# Changes to a nanobody against a PIN domain protein

The target was a PIN domain-containing protein from Verrucomicrobiota.

Target sequence: MRLLDSNVVIYATQPSNAWLRGDMLSQPFAISQATRVEVLGWHRITPEDLRDLETFLEAGILLSITDAIADRAMRLRQEKKMSLGDAFIAATALEFDCELVTRNTDDYKHIAGLRLLNPFDQMPAALS

Starting nanobody, numbered sequentially along the chain: QVQLVESGGGSVQAGGSLRLSCAASGSGSGIVIKAWFRQAPGKGREGVAVIFVNPYYSDAVKGRFTISQDNAKNTLYLQMNSLKPEDTAMYYCAAPLGGSDSGDFLPEEGWDYWGQGTQVTVSS

Predicted structure:
Amino acid sequence: MRLLDSNVVIYATQPSNAWLRGDMLSQPFAISQATRVEVLGWHRITPEDLRDLETFLEAGILLSITDAIADRAMRLRQEKKMSLGDAFIAATALEFDCELVTRNTDDYKHIAGLRLLNPFDQMPAALS
Amino acid sequence: QVQLVESGGGSVQAGGSLRLSCAASGSGSGIVIKAWFRQAPGKGREGVAVIFVNPYYSDAVKGRFTISQDNAKNTLYLQMNSLKPEDTAMYYCAAPLGGSDSGDFLPEEGWDYWGQGTQVTVSS
Repeated sequence: MRLLDSNVVIYATQPSNAWLRGDMLSQPFAISQATRVEVLGWHRITPEDLRDLETFLEAGILLSITDAIADRAMRLRQEKKMSLGDAFIAATALEFDCELVTRNTDDYKHIAGLRLLNPFDQMPAALS
Repeated sequence: QVQLVESGGGSVQAGGSLRLSCAASGSGSGIVIKAWFRQAPGKGREGVAVIFVNPYYSDAVKGRFTISQDNAKNTLYLQMNSLKPEDTAMYYCAAPLGGSDSGDFLPEEGWDYWGQGTQVTVSS
């Protein structure tokens, strides 16, 4: 199962990225509760953007931040400097055995056992 | 550390067009919102355009400027058409680390990463 990071959620909801939205919707995907807070919690979010984001996120599986995920995120941050959001997303992917979908694979490549997919490596050639 | 580098500025006559670029580099997976600001001589920075899911513009540039992204290159653009002398300014791209509670359109506060700027000069 694919776990989408916050950037991929935003990109998938942009009108210009219909190909990415279609690819994400073609298979089951999950999001962390941390991602939901990050993308929906912007204090300047407009009603239009909120509606578009909520509609996309309803198609996915929302994964809670469990004690096990928090413990793993703590250990990940002890191993290397990471933002709180990145650590929760990586820990969620490890605990649920997800492939983490991110454009920033370099941010996570140090984490043993974490599978990474950059969806922009699969971008259709006509759009490149 | 996120680094933002603007390019594409220059001199143009009124009615002309320019396309600005902002290349983002470094690690920072939580930064999804990007904006353009500008600062004319002797004035404060003002918001020009922002893109999150949809683009939003200041009243001064609406209909003339277009903000867009190249997702493959992690690059933000500002297409500036029908340029006027009052568009003369240093243009900056910015990305927030955290939010602000100001009610102004794109207040200067709440943007943590800034580029060095690119100069746009529009002659009459």

All structures and binding effects described here were predicted by computation, and none was measured.

1. The starting nanobody served as the first reference. S27D changed a CDR1 serine that grazed target D107. The modelled interaction stayed about the same, and the change was not kept. The mutant could not be placed reliably, so how the two aspartates accommodated each other was unclear.

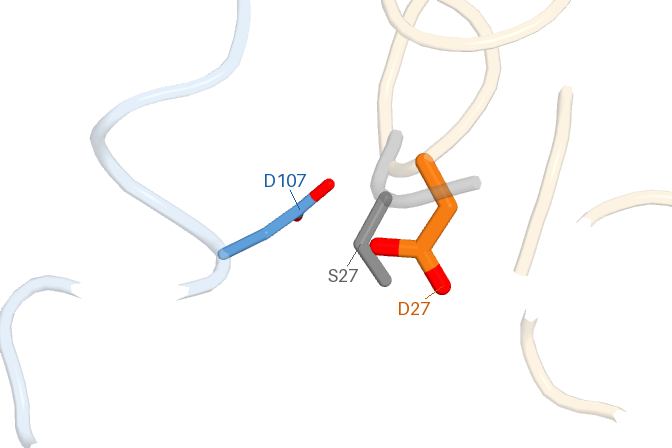
S27D laid onto the reference pose near target D107, with the old side chain gray, the new one orange and the target residue blue. Here and below, any dashes link polar atoms that lie close in one sampled model; the discussion ignores those that don't recur across predictions.

2. In S29I+I31Y+V53Y+S100H, the main contact at stake was V53 in CDR2, which rested against target T13, D49 and L53. S29 and I31 in CDR1 brushed target N104 and N7, respectively, while S100 in CDR3 had no regular partner. The modelled interaction got weaker, and the reference stood. No dependable pose emerged. Tyrosine may have been too large for the valine's site, but the other changes could also have contributed.

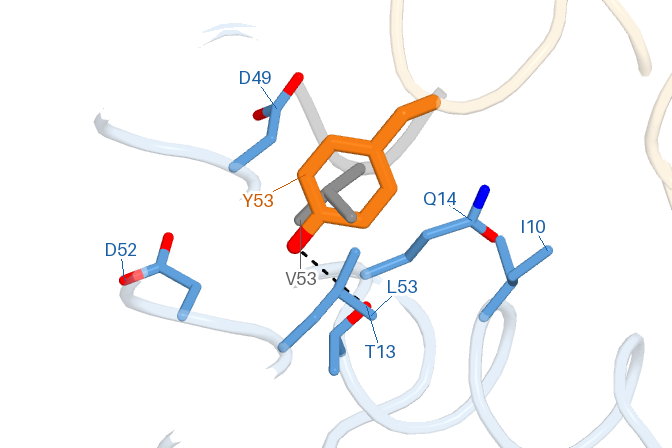
V53Y among target I10, T13, Q14, D49, D52 and L53.

3. F52L+Y56F altered two CDR2 aromatics. F52 lay against target I10, W42, I45, D49 and L53, with a backbone hydrogen bond to Q14, while Y56 packed against and hydrogen-bonded to target T46 and D49. The pair weakened the modelled interaction and was dropped. Phenylalanine lacks the hydroxyl for those side-chain bonds, but with the pose uncertain, neither change could be singled out.

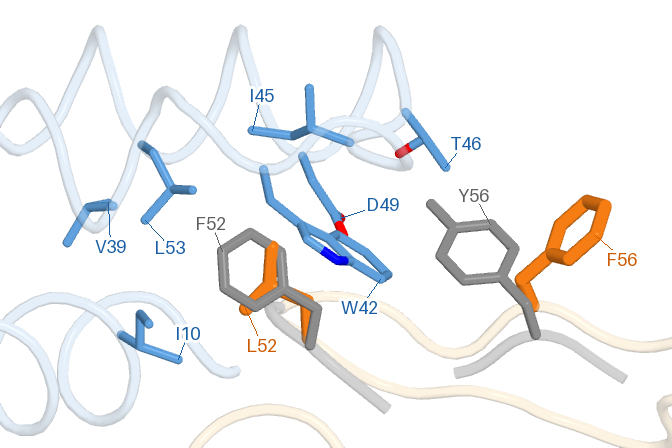
F52L+Y56F with target I10, W42, I45, T46, D49 and L53.

4. G30S+Y56W+S100V+D104E spanned all three loops. Y56 had its bonds to target T46 and D49, G30 and D104 only skimmed target N7 and R44, and S100 was unengaged. There was little difference in the modelled interaction, so the reference remained. In a shifted pose, S30 hydrogen-bonded to target N104, V100 packed against target S6, I10 and E38, and binder N54 met target E48. Neither W56 nor E104 held a contact, so gains and losses may have cancelled.

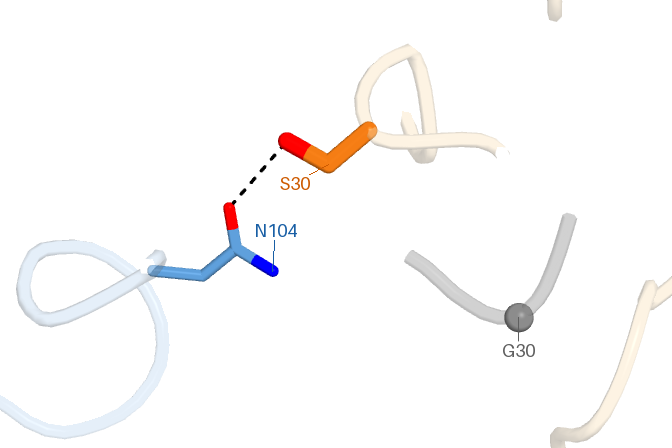
G30S beside target N104, with the reference laid onto the mutant's pose.

5. F52W+Y56R enlarged the ring lying against target I10, W42 and I45, and put a positive charge in place of the tyrosine bonded to target T46 and D49. The modelled interaction came out weaker, and neither change was kept. The mutant had no trustworthy pose. Tryptophan may have crowded the site, and any attraction between arginine and target D49 was apparently insufficient.

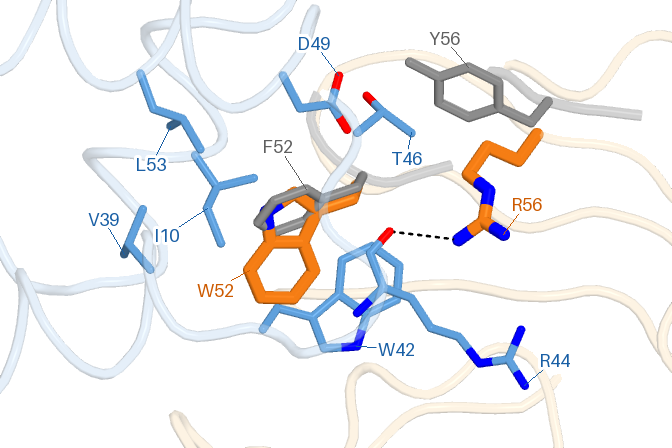
F52W+Y56R with target I10, W42, R44, T46, D49 and L53.

6. G28S+I31F added bulk at two CDR1 positions in glancing contact with target D107 and N7, respectively. This left the modelled interaction essentially unchanged, and the reference stayed. The mutant's placement was uncertain, giving no evidence that either side chain had found a partner.

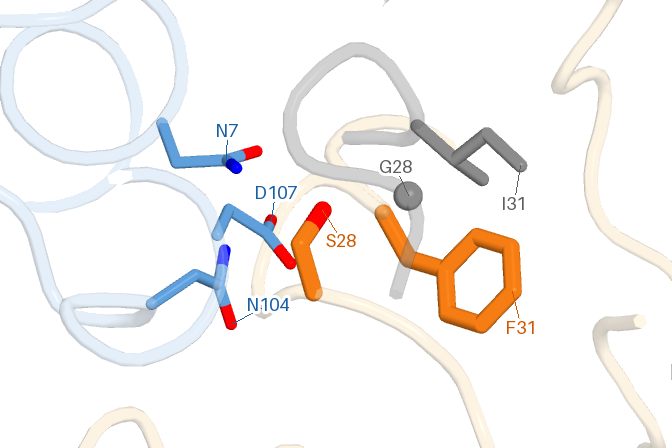
G28S+I31F laid onto the reference pose near target N7, N104 and D107.

7. D101S removed a negative charge from a CDR3 position with no persistent target contact. The modelled interaction got stronger, and this mutant became the reference. S101 packed against target E38 and hydrogen-bonded to it through both backbone and side chain. As the pose shifted, binder K34 bonded to target N7 and binder V50 and Y56 reached target W42, while V32 and Y56 lost their packing against target I10 and D49, respectively. The aspartate had probably been repelled by E38, which a small neutral residue could approach.

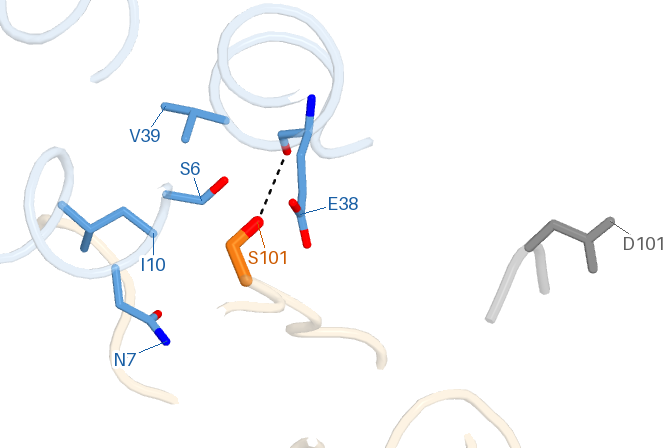
D101S near target S6, N7, I10, E38 and V39, with the earlier binder laid onto the mutant's pose.

8. D104G removed another CDR3 aspartate, which now leaned on target H43. The modelled interaction held level, and the change was set aside. Glycine scarcely reached H43, and binder V50 came away from target W42, suggesting that neither contact mattered much.

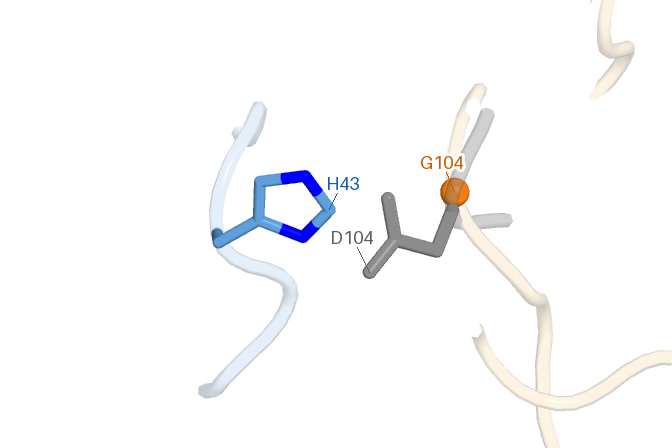
D104G beside target H43.

9. V53E put a carboxylate in place of the CDR2 valine seated against target T13, D49 and L53. The modelled interaction became far weaker, and the valine stayed. Although no reliable pose was obtained, the likely cost was burying a negative charge beside both a leucine and an aspartate.

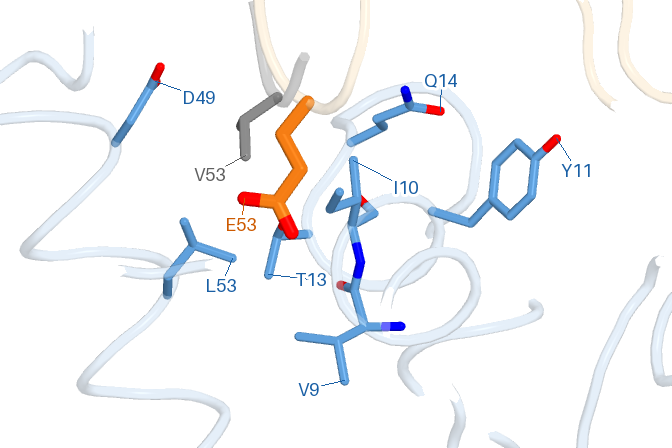
V53E laid onto the reference pose among target I10, T13, Q14, D49 and L53.

10. N54K+G99K introduced two lysines. N54 in CDR2 had hydrogen-bonded to target D49, and the backbone of G99 in CDR3 to target N7, D86 and D107. A much weaker modelled interaction resulted, leaving the reference in place. The new contacts could not be established, nor the loss assigned to either lysine. Nearby acidic residues were apparently not enough to make this pair of long, charged side chains fit.

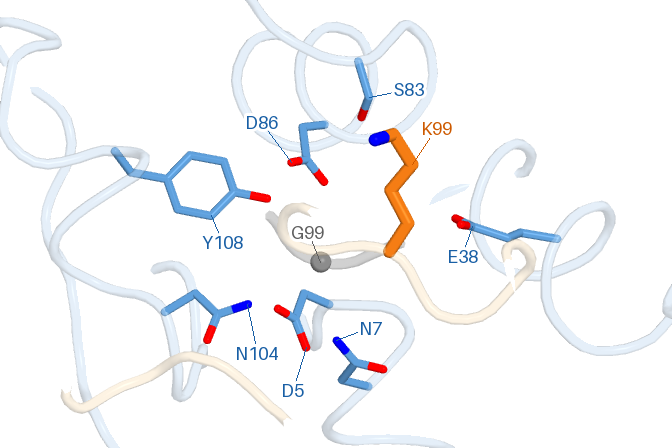
G99K laid onto the reference pose near target D5, N7, E38, D86 and N104.

11. G98S changed a CDR3 glycine whose backbone bonded to target N104 and D107. The modelled interaction was about as strong as before, and glycine was retained. S98 hydrogen-bonded to target D107, as did binder S27, and the backbone of binder G30 bonded to target Y11 and N104. However, binder K34, V50 and F52 lost contacts with target N7, W42 and V39, respectively, in what looked like an even trade.

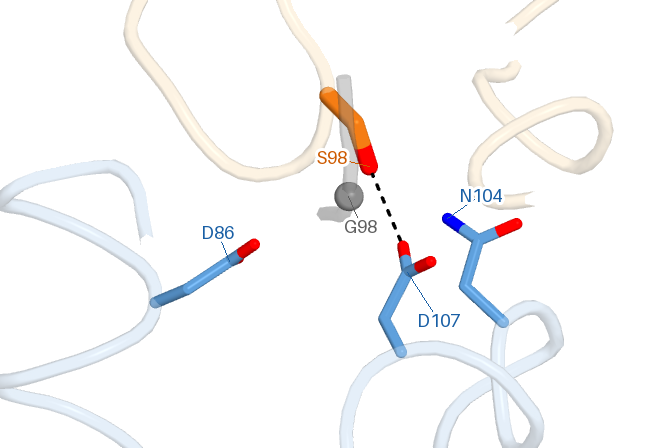
G98S with target D86, N104 and D107.

12. I31P+S102M+D104G+F105Y combined a CDR1 change with three in CDR3. I31 and F105 lightly touched target N104 and R44, D104 rested on target H43, and S102 had no stable partner. Together the changes strengthened the modelled interaction, and all four entered the reference. M102 packed against target W42, Y105 against target R44 and binder L97 against target S83, although binder S100 lost a backbone bond to target N7. P31 and G104 made only marginal contact. Methionine on the indole ring was a plausible source of the gain, but it was never tested alone.

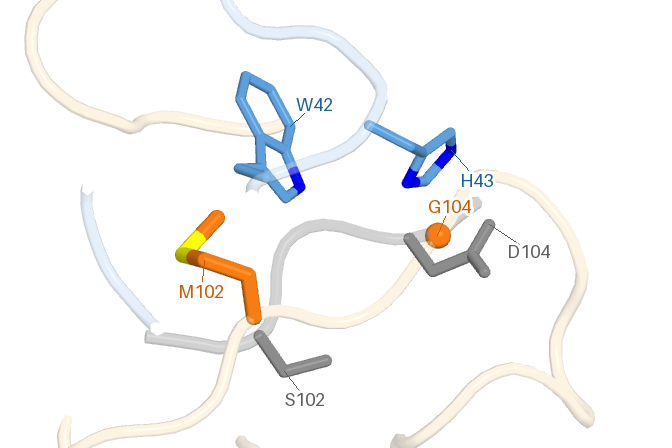
S102M+D104G beside target W42 and H43.

13. Y105F took the hydroxyl back off the CDR3 ring lying against target R44. No real change in the modelled interaction followed, and tyrosine stayed. Phenylalanine still packed against R44, though binder L97 left target S83. The hydroxyl therefore seemed dispensable in this pose.

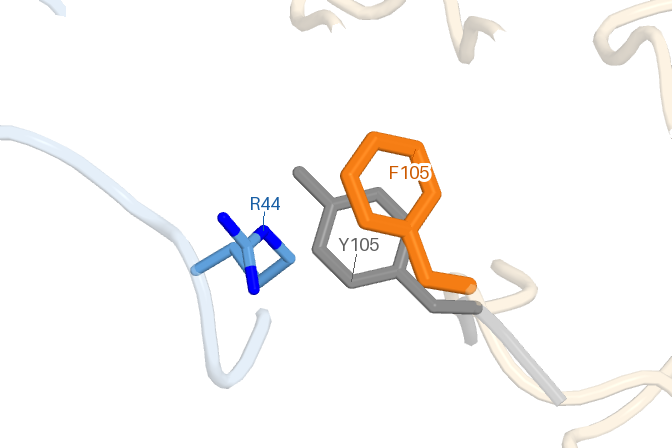
Y105F beside target R44.

14. G99L placed a hydrophobic side chain on the CDR3 glycine whose backbone bonded to target N7, D86 and D107. The modelled interaction grew stronger, making this the reference. The pose shifted, and L99 settled against target V39 and W42. Binder S29 engaged target R103 and N104, and binder V32 regained target I10, while K34 lost its bond to target N7 and Y56 its packing against target W42 and T46. Burying nonpolar surface probably outweighed the polar contacts given up.

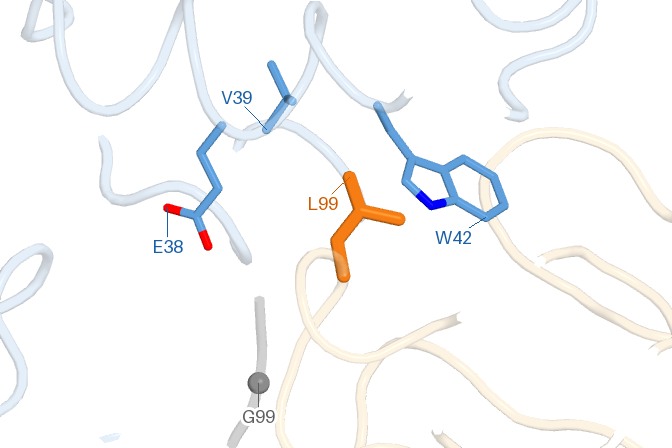
G99L near target E38, V39 and W42, with the earlier binder laid onto the mutant's pose.

15. G28I put a branched side chain on a CDR1 glycine that just reached target N104. This weakened the modelled interaction sharply and was not kept. I28 only grazed target R103, and binder S29 gained packing against target N104. Elsewhere, binder Q69 and M102 lost hydrogen bonds to target S16 and W42, and L99 came off target V39. The local contacts did not explain so large a loss; isoleucine may have restricted the loop's shape and disturbed the wider fit.

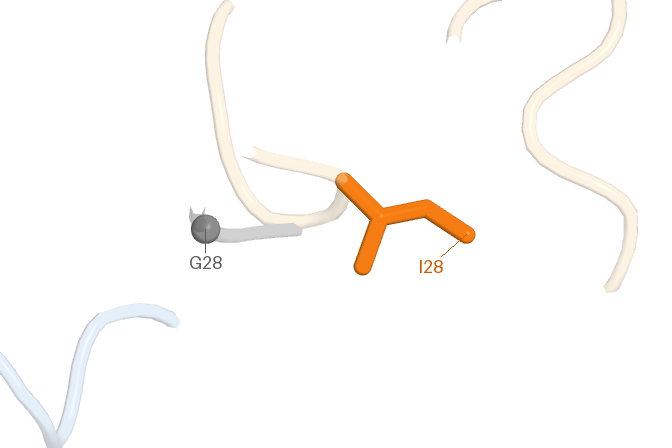
G28I with the reference laid onto the mutant's pose and no target residue close enough to draw.

16. S29G+F52P changed two well-connected residues. S29 in CDR1 packed against target R103 and hydrogen-bonded to N104, while F52 in CDR2 covered target I10, W42, I45, D49 and L53. The modelled interaction got stronger, and both changes were carried forward. G29 made no lasting contact, whereas P52 kept the backbone bond to target Q14 and still touched W42. Binder I33 and V53 also closed onto target W42, and Y56 returned to target T46, although binder V32, Q69 and N71 lost contacts with target Q14, S16 and F120. Proline may have stiffened CDR2 and made room for its neighbours, but its effect could not be separated from the glycine's.

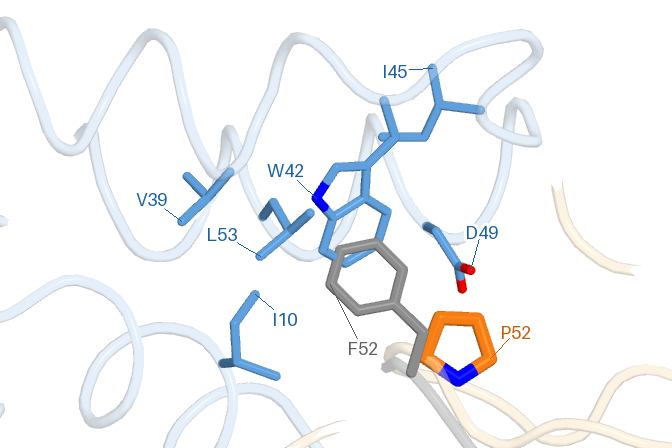
F52P among target I10, V39, W42, I45, D49 and L53.

That last mutant was the best design overall, with a modelled interaction far stronger than the starting nanobody's and a confidently predicted interface. It carried S29G+I31P+F52P+G99L+D101S+S102M+D104G+F105Y.

Final sequence: QVQLVESGGGSVQAGGSLRLSCAASGSGGGPVIKAWFRQAPGKGREGVAVIPVNPYYSDAVKGRFTISQDNAKNTLYLQMNSLKPEDTAMYYCAAPLGLSSMGGYLPEEGWDYWGQGTQVTVSS

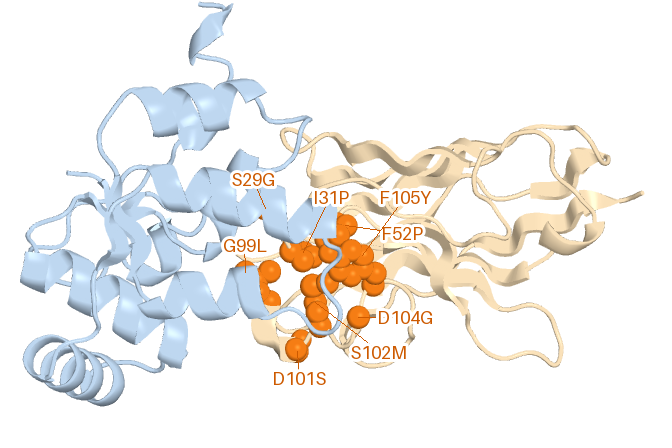
The final complex, with the target pale blue, the binder pale orange and the side chains that differ from the start as orange spheres.

The predictions favored a binder that surrounded target W42 with nonpolar and aromatic side chains, supplied in the end by I33, P52, V53, M102 and Y105. Aliphatic residues at binder positions 32, 33 and 99 covered target I10, with L99 finally lying against target S6 and E38 as well. Neutral polar groups completed the interface: binder N54 hydrogen-bonded to target D49 and D52, Y105 to target T46 and D49, and framework Q69, N71 and N74 to target Q14, N17 and R103.

The clearest predicted preferences, each from a single change, were serine over aspartate at binder position 101, leucine over glycine at 99, valine over glutamate at 53, and glycine over isoleucine at 28. These argued against placing acids opposite target E38 or D49, and against branched bulk at 28. With less certainty, because the changes came in combinations, the predictions also disfavored tryptophan at 52, tyrosine at 53, F52L+Y56F, and paired lysines at 54 and 99.